# Antibody Fv variants against a DUF4314 domain-containing protein

The starting design was an antibody Fv of 234 residues, modelled against a DUF4314 domain-containing protein.

Target sequence: MDAKIFNNLKIIYPVGTKVRLVKMDDPHPVPKGTLGTVIGVDDIGSLLVKWENGSCLNVLYGIDIVEKVK

Starting design: VH: QVQLQQSGPRLVRPSQTLSLTCAISGDSISSSSALWSWIRQSPSRGLEWLGRTYYFSSWLNEYAVSVKSRITVNPDTSRNQFTLQLNSVTPEDTALYYCARLGILGRSAVFDYWGQGTLVTVSS VL: QSALTQPASVSGSPGQSITISCTGTSSNIGGNHPVTWYQQHPDKAPKVLLYYNSKRPSGVSSRFSGSKSGNTASLTISGLQAEDQADYHCSSSSTGTARVFGGGTKLTVL

This is the structural model for those sequences.
């Protein structure tokens, strides 16, 4: 992860940002297309998301893919 | 296999600087997947994170608010080690000091490798 | 001071189950920051016991389980054994960059 991108994640994905899951590399992923709201960024560059399906799984920047939605 | 080996003095007088070194083997201090940390432990307060150094395109530091005015954590890439300097110590700084690696396990960060610990006593 | 609250001590007899709580706030556990549990035997450094709330690293017995609800994480040890006598620490990241720990729980097996 580039340090500039890591430090900018809070700016790119501020708290309240609506996202849709595109890809998650996990044995038990949040399903593709699930909607969620960003609730933070942690110290390893992952997005903390409240998913509408109730999942607590974070999004690993550079591995998983989300897209912003309105 | 990652190993962290600590060194430094065990007795420090009040108002002096506490200095500890953590030597790393089996990993690089410049690893983009690790943050190199100092944590202390006392009977009354348990484990307390003090600060860290890490490399993401440049060297970065974060320090706990409680010690921010007195702490410095420095990498030494040529020796693959990092140091703790804590200025102006008081008896409240008496504790068992650990260096530790914050690494990634699955989707979370964990302190997966720890030094052996150094009991530092601050006393007149 | 600890950002996460744990009981100072817990005790149980061999074969029993015990639960250790770890309560935080919306800025850490309640904000979906993953919880890590560490086990620490006397004169030893802590080691990872559970990560991401409930997952076990290789080599950790299934007698250790974890859960999280709201602001509270729980570690349950079933079938207590003498070697489980140790200190147990919970940890999480928090809003901002700090890592936070609970105050630690001393487990005594009687």
């Amino acid at each position: 992860m580039d340090a500039k991108i890591f430090n900018n994640l809070k700016i790119i994905y501020p708290v309240g940002t609506k996202v849709r899951l595109v890809k998650m590399d996990d044995p038990h992923p949040v399903p593709k297309g699930t909607l969620g709201t960003v609730i933070g960024v942690d110290d390893i560059g992952s997005l903390l998301v409240k998913w509408e399906n109730g999942s607590c799984l974070n999004v690993l920047y550079g591995i998983d893919i989300v897209e912003k939605v309105k | 296999q990652v190993q962290l080996q600590q060194s430094g003095p065990r007795l420090v007088r009040p108002s002096q600087t506490l200095s500890l070194t953590c030597a790393i083997s089996g990993d690089s201090i410049s690893s983009s997947s690790a943050l190199w940390s100092w944590i202390r432990q006392s009977p009354s307060r348990g484990l307390e994170w003090l600060g860290r150094t890490y490399y993401f395109s440049s060297w970065l530091n974060e320090y706990a608010v409680s010690v921010k005015s007195r702490i410095t954590v420095n990498p030494d890439t040529s020796r693959n080690q990092f140091t703790l300097q804590l200025n102006s110590v008081t008896p409240e700084d008496t504790a068992l000091y650990y260096c530790a690696r914050l690494g990634i396990l699955g989707r979370s960060a964990v302190f997966d490798y720890w030094g052996q610990g150094t009991l530092v006593t601050v006393s007149s | 001071q600890s950002a996460l609250t744990q009981p100072a001590s817990v005790s149980g007899s061999p074969g029993q189950s015990i639960t250790i709580s770890c309560t935080g706030t919306s800025s850490n556990i309640g904000g979906n920051h993953p919880v890590t549990w560490y086990q620490q035997h006397p004169d030893k450094a802590p080691k990872v016991l559970l990560y991401y709330n409930s997952k076990r690293p290789s080599g950790v017995s299934s007698r250790f389980s974890g859960s999280k609800s709201g602001n509270t994480a729980s570690l349950t040890i079933s079938g207590l054994q003498a070697e489980d006598q140790a200190d147990y620490h919970c940890s999480s990241s928090s809003t901002g960059t700090a890592r936070v720990f609970g105050g630690g729980t001393k487990l005594t097996v009687l």

Residues are numbered sequentially along each chain. In the starting complex, heavy-chain R107 formed salt bridges with target D26 and D64, while heavy-chain R52 and light-chain R99 paired with target D43. Heavy-chain F56 rested on the helical target residues A3 and F6, and heavy-chain A109 on target I44. Light-chain N32 and H33 covered target I39, L48 and C56, and light-chain Y52 hydrogen-bonded to the target backbone at C56 and N58.

All structures and effects on binding were computed predictions, not measurements. Each step edited the best design up to that point, called the parent.

## Step 1: heavy-chain F56K/L60N

With heavy-chain F56K/L60N swapped in, the Fv became a stronger predicted binder. In CDR-H2, K56 gave up the ring's contact with target A3 and F6 and only grazed I5. Heavy-chain position 60 stayed peripheral, moving from target N7 to D2, A3 and K4. These faint contacts did not explain the gain. Both edits were carried forward.

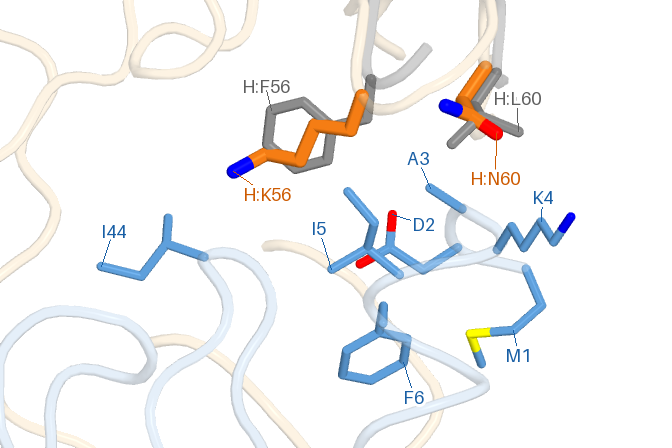
Heavy-chain F56K/L60N near target M1 to F6, with old side chains gray, new ones orange and target residues blue. In every panel, a dashed line is a polar contact in that particular model; only those that persist from model to model count as bonds in the text.

## Step 2: heavy-chain A109L / light-chain A98P

For the heavy-chain A109L / light-chain A98P variant, computed binding was far weaker than the parent's. Heavy-chain A109 had sat against target I44, and light-chain A98 had brushed target D43. The variant could not be placed reliably. Leucine may have crowded a tight space, or proline may have distorted CDR-L3. Neither edit was kept.

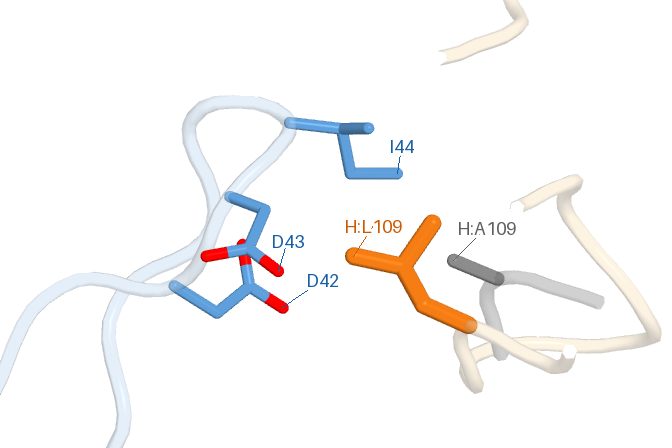
Heavy-chain A109L with target D42, D43 and I44.

## Step 3: heavy-chain N60I/R107N

Compared with the parent, heavy-chain N60I/R107N produced far looser predicted binding and was dropped. Heavy-chain N60 had made only glancing contact. R107, in CDR-H3, had bridged target D26 and D64, hydrogen-bonded to D25 and N58, and lain against M24 and L60. No dependable complex emerged, probably because a short, neutral asparagine could not replace arginine among these acidic loops.

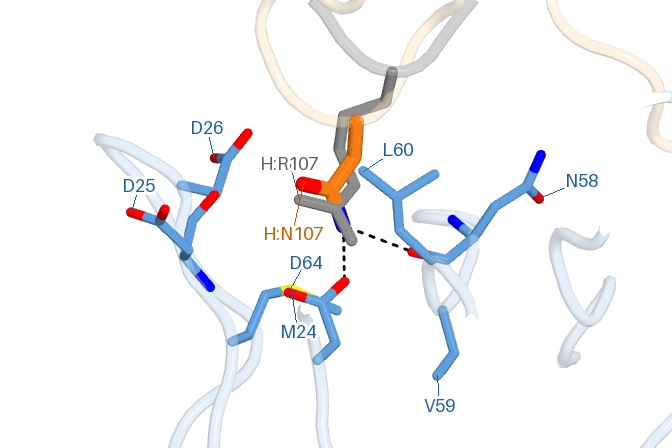
Heavy-chain R107N with target M24, D26, N58 and D64.

## Step 4: heavy-chain Y54F/R107N

Applied to the parent, heavy-chain Y54F/R107N strongly disfavored modelled binding. Heavy-chain Y54 had only skimmed target D2 and A3, and the variant's placement was again uncertain. The recurrence pointed to the loss of heavy-chain R107, although neither step isolated it. The parent was retained.

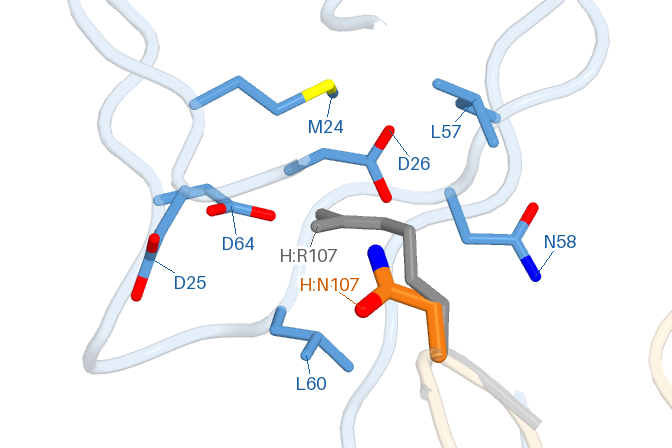
Heavy-chain R107N with target D25, D26, L60 and D64.

## Step 5: light-chain G31F

The light-chain G31F variant was predicted to bind less tightly than the parent and was set aside. In CDR-L1, the new ring settled against the target strand residues I39 and L48, which glycine had scarcely reached. The added hydrophobic contact looked suitable and left the decline unexplained.

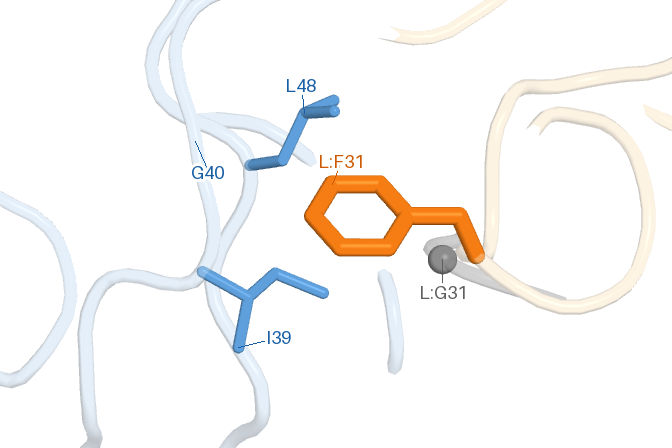
Light-chain G31F with target I39, G40 and L48.

## Step 6: heavy-chain G106D / light-chain T97S

Swapping in heavy-chain G106D / light-chain T97S gave a weaker predicted binder. Heavy-chain G106 had grazed target L60, whereas the aspartate lay near target D26, suggesting repulsion between like charges. Light-chain S97 picked up a faint contact with target D43, and the Fv shifted on the target. Both edits were discarded.

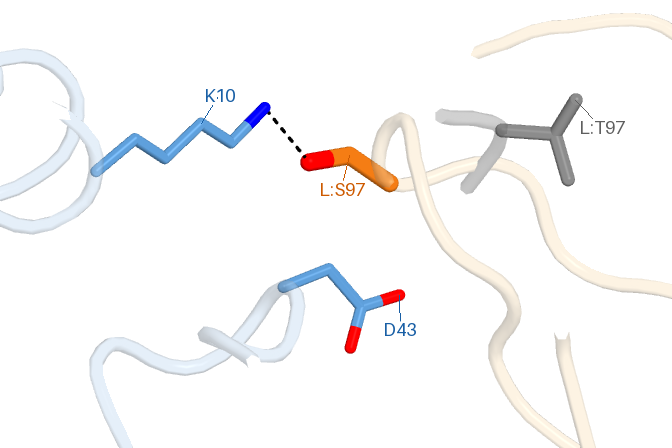
Light-chain T97S with target K10 and D43, the parent overlaid on the new pose.

## Step 7: light-chain S93Y/R99H

When light-chain S93Y/R99H was assessed, its expected binding fell far below the parent's. In CDR-L3, R99 had formed a salt bridge with target D43, and S93 had bordered target D42 and D43. The variant had no trustworthy pose and was dropped. A mostly neutral histidine would replace that charge poorly, and the bulkier tyrosine may also have interfered.

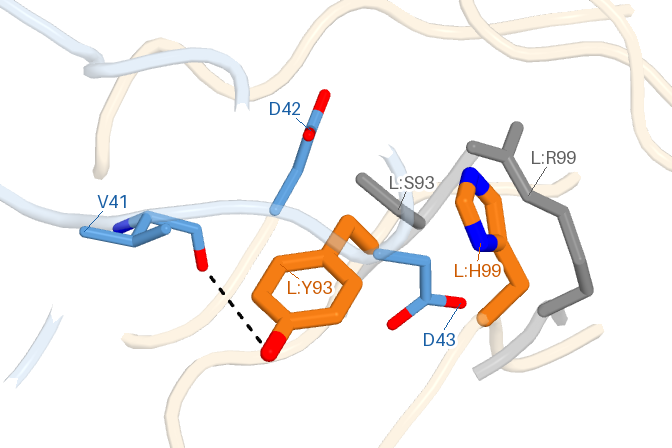
Light-chain S93Y/R99H with target V41, D42 and D43.

## Step 8: light-chain K55R

Light-chain K55R produced tighter predicted binding than the parent. The CDR-L2 lysine had made no consistent contact, but arginine formed a salt bridge with target D26. Since the charge was unchanged, the longer reach and broader guanidinium group probably mattered. Light-chain N32 also gained a hydrogen bond to the target V49 backbone, while heavy-chain R107 lost part of its bonding to target N58. This variant became the parent.

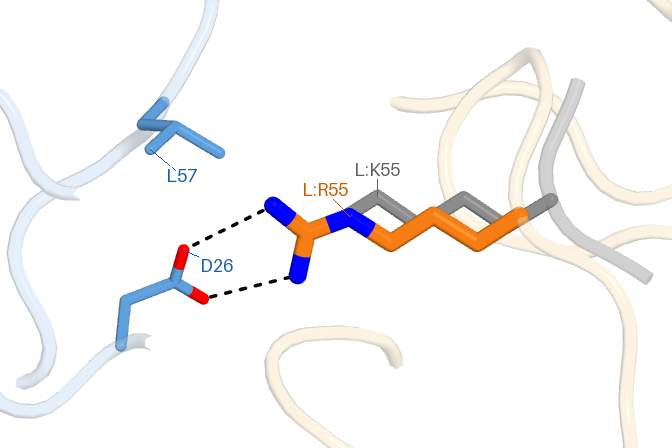
Light-chain K55R with target D26 and L57.

## Step 9: heavy-chain K56Q / light-chain R55Y

Introduced into the new parent, heavy-chain K56Q / light-chain R55Y disfavored computed binding. Heavy-chain Q56 hydrogen-bonded to the target backbone at M1 and D2, but light-chain Y55 only brushed target D26 and L57, and the bond to target V49 disappeared. Losing the salt bridge to target D26 plausibly outweighed the new contacts. Neither edit was kept.

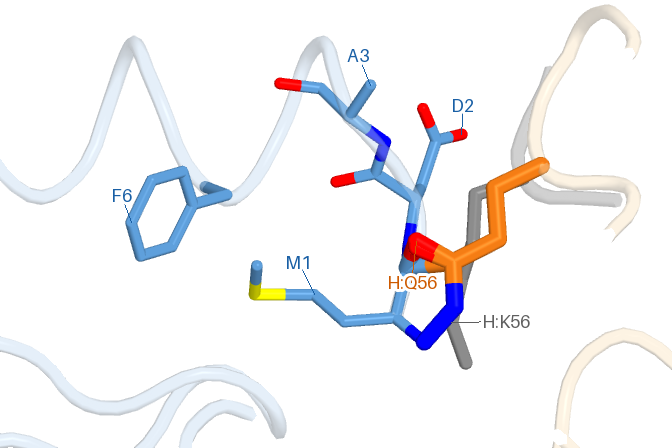
Heavy-chain K56Q with target M1, D2, A3 and F6.

## Step 10: heavy-chain I104V / light-chain N53L

The heavy-chain I104V / light-chain N53L variant was predicted to bind far less tightly and was discarded. Heavy-chain V104 still met target I44, but heavy-chain A109 no longer packed there, and light-chain position 53 lost its slight contact with target C56. A looser fit around target I44 may have contributed, although other contacts were gained and the size of the drop remained unexplained.

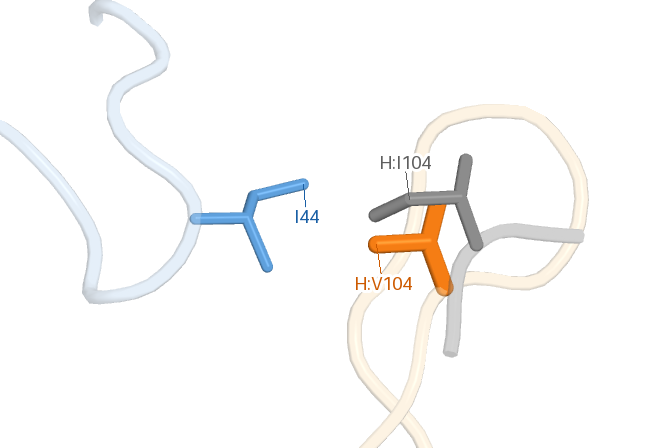
Heavy-chain I104V with target I44.

## Step 11: heavy-chain K56F/R107N

With heavy-chain K56F/R107N, the Fv ended up a far weaker predicted binder. Heavy-chain F56 regained contact with target F6. Heavy-chain N107 hydrogen-bonded to target D64 and the N58 backbone, but the salt bridges were gone. Neutral hydrogen bonds apparently could not stand in for charge pairing, and the parent was retained.

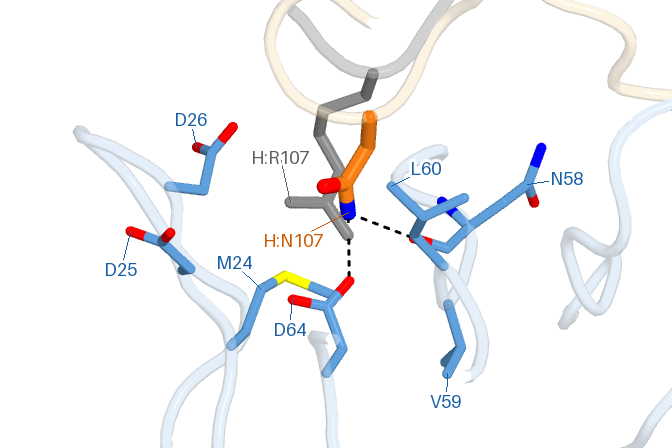
Heavy-chain R107N with target D26, N58, L60 and D64.

## Step 12: heavy-chain R52S/S57D

For heavy-chain R52S/S57D, modelled binding was weaker than the parent's. Serine lost the arginine's packing and salt bridge with target D43, while heavy-chain D57 gained only a marginal contact with target A3. The missing salt bridge was the likelier cause, though the edits were not tested separately. Both were dropped.

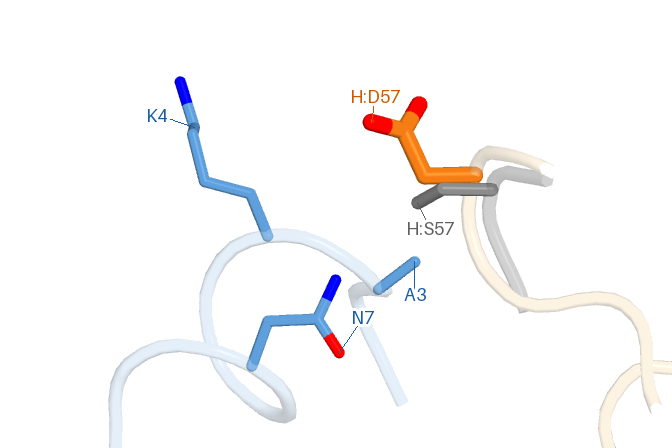
Heavy-chain S57D with target A3, K4 and N7.

## Step 13: heavy-chain L35Y/Y54F

Relative to the parent, heavy-chain L35Y/Y54F produced tighter predicted binding. Neither position had engaged the target consistently in the parent. Now Y35, in CDR-H1, lay against target F6 and I44, and F54, in CDR-H2, also met target F6. Heavy-chain R52 and R107 gained hydrogen bonds to target D43 and N58, respectively. The rings probably covered this hydrophobic patch better, although neither edit could be credited alone. Both were carried forward.

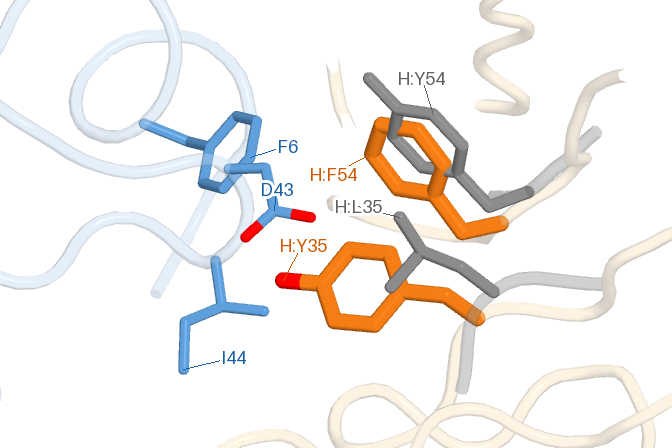
Heavy-chain L35Y/Y54F with target F6, D43 and I44.

## Step 14: heavy-chain R107Y

Applied alone, heavy-chain R107Y strongly disfavored predicted binding and was rejected. Tyrosine occupied the same site, hydrogen-bonding to target D64 and the D25 backbone, but formed no salt bridges. Packing by other Fv residues on target D43 and N58 also diminished. This edit isolated the position and suggested that bulk and hydrogen bonding were insufficient without positive charge.

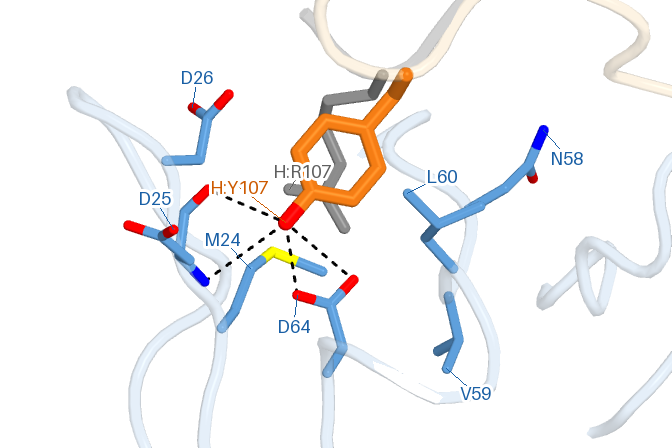
Heavy-chain R107Y with target D25, D26, L60 and D64.

## Step 15: light-chain Y52L

The light-chain Y52L variant was predicted to bind about as tightly as the parent. In CDR-L2, leucine kept contact with target L57 but lost the hydrogen bonds to the target C56 and N58 backbone. Heavy-chain Y35 and F54 also ceased packing against target F6, while heavy-chain R107 traded a hydrogen bond for packing at target N58. The contacts did not show why these losses were tolerated. The parent was retained.

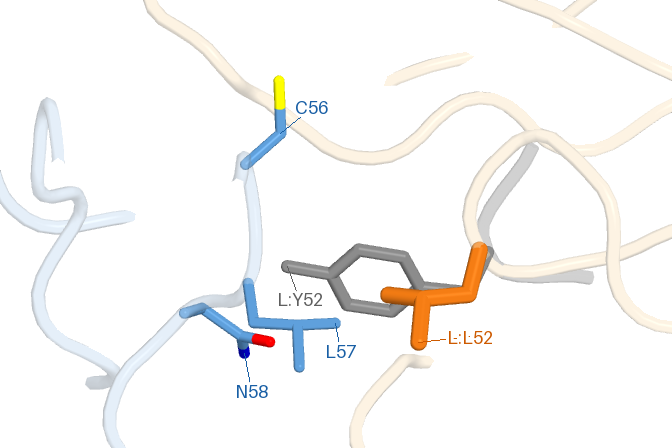
Light-chain Y52L with target C56, L57 and N58.

## Heavy-chain L35Y/Y54F/F56K/L60N / light-chain K55R

The highest-ranked design was that of step 13, which included the edits of steps 1 and 8. Its predicted binding was far stronger than the starting design's, and its interface was modelled with confidence.

Final design: VH: QVQLQQSGPRLVRPSQTLSLTCAISGDSISSSSAYWSWIRQSPSRGLEWLGRTFYKSSWNNEYAVSVKSRITVNPDTSRNQFTLQLNSVTPEDTALYYCARLGILGRSAVFDYWGQGTLVTVSS VL: QSALTQPASVSGSPGQSITISCTGTSSNIGGNHPVTWYQQHPDKAPKVLLYYNSRRPSGVSSRFSGSKSGNTASLTISGLQAEDQADYHCSSSSTGTARVFGGGTKLTVL

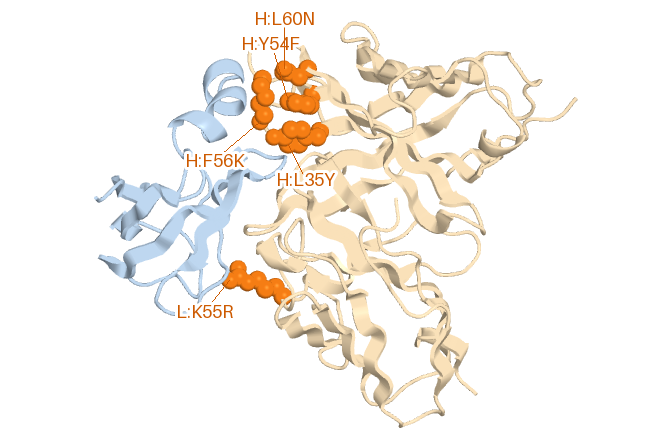
The final complex, with the target pale blue, the Fv pale orange and side chains that differ from the start as orange spheres.

## What the predictions favored

The predictions favored arginines facing the target's acidic loops. Heavy-chain R107, paired with target D26 and D64, was the clearest case, since every variant lacking it fared far worse. Arginine also outperformed lysine at light-chain position 55, beside target D26. Paired edits supported keeping heavy-chain R52 and light-chain R99 at target D43.

Around target F6 and I44, the favored arrangement combined aromatic heavy-chain Y35 and F54 with isoleucine at heavy-chain position 104 and a small alanine at 109. At the interface edge, polar heavy-chain K56 and N60 were jointly preferred to the starting hydrophobic pair, while light-chain position 52 accepted tyrosine or leucine.

The predictions argued against neutral replacements for the interface arginines and against phenylalanine at light-chain position 31. Less directly, they disfavored an acidic side chain near target D26, and proline or extra bulk in CDR-L3 beside target D43. Added contact alone did not ensure better predicted binding, and every improved variant kept the salt bridges to the target's aspartates.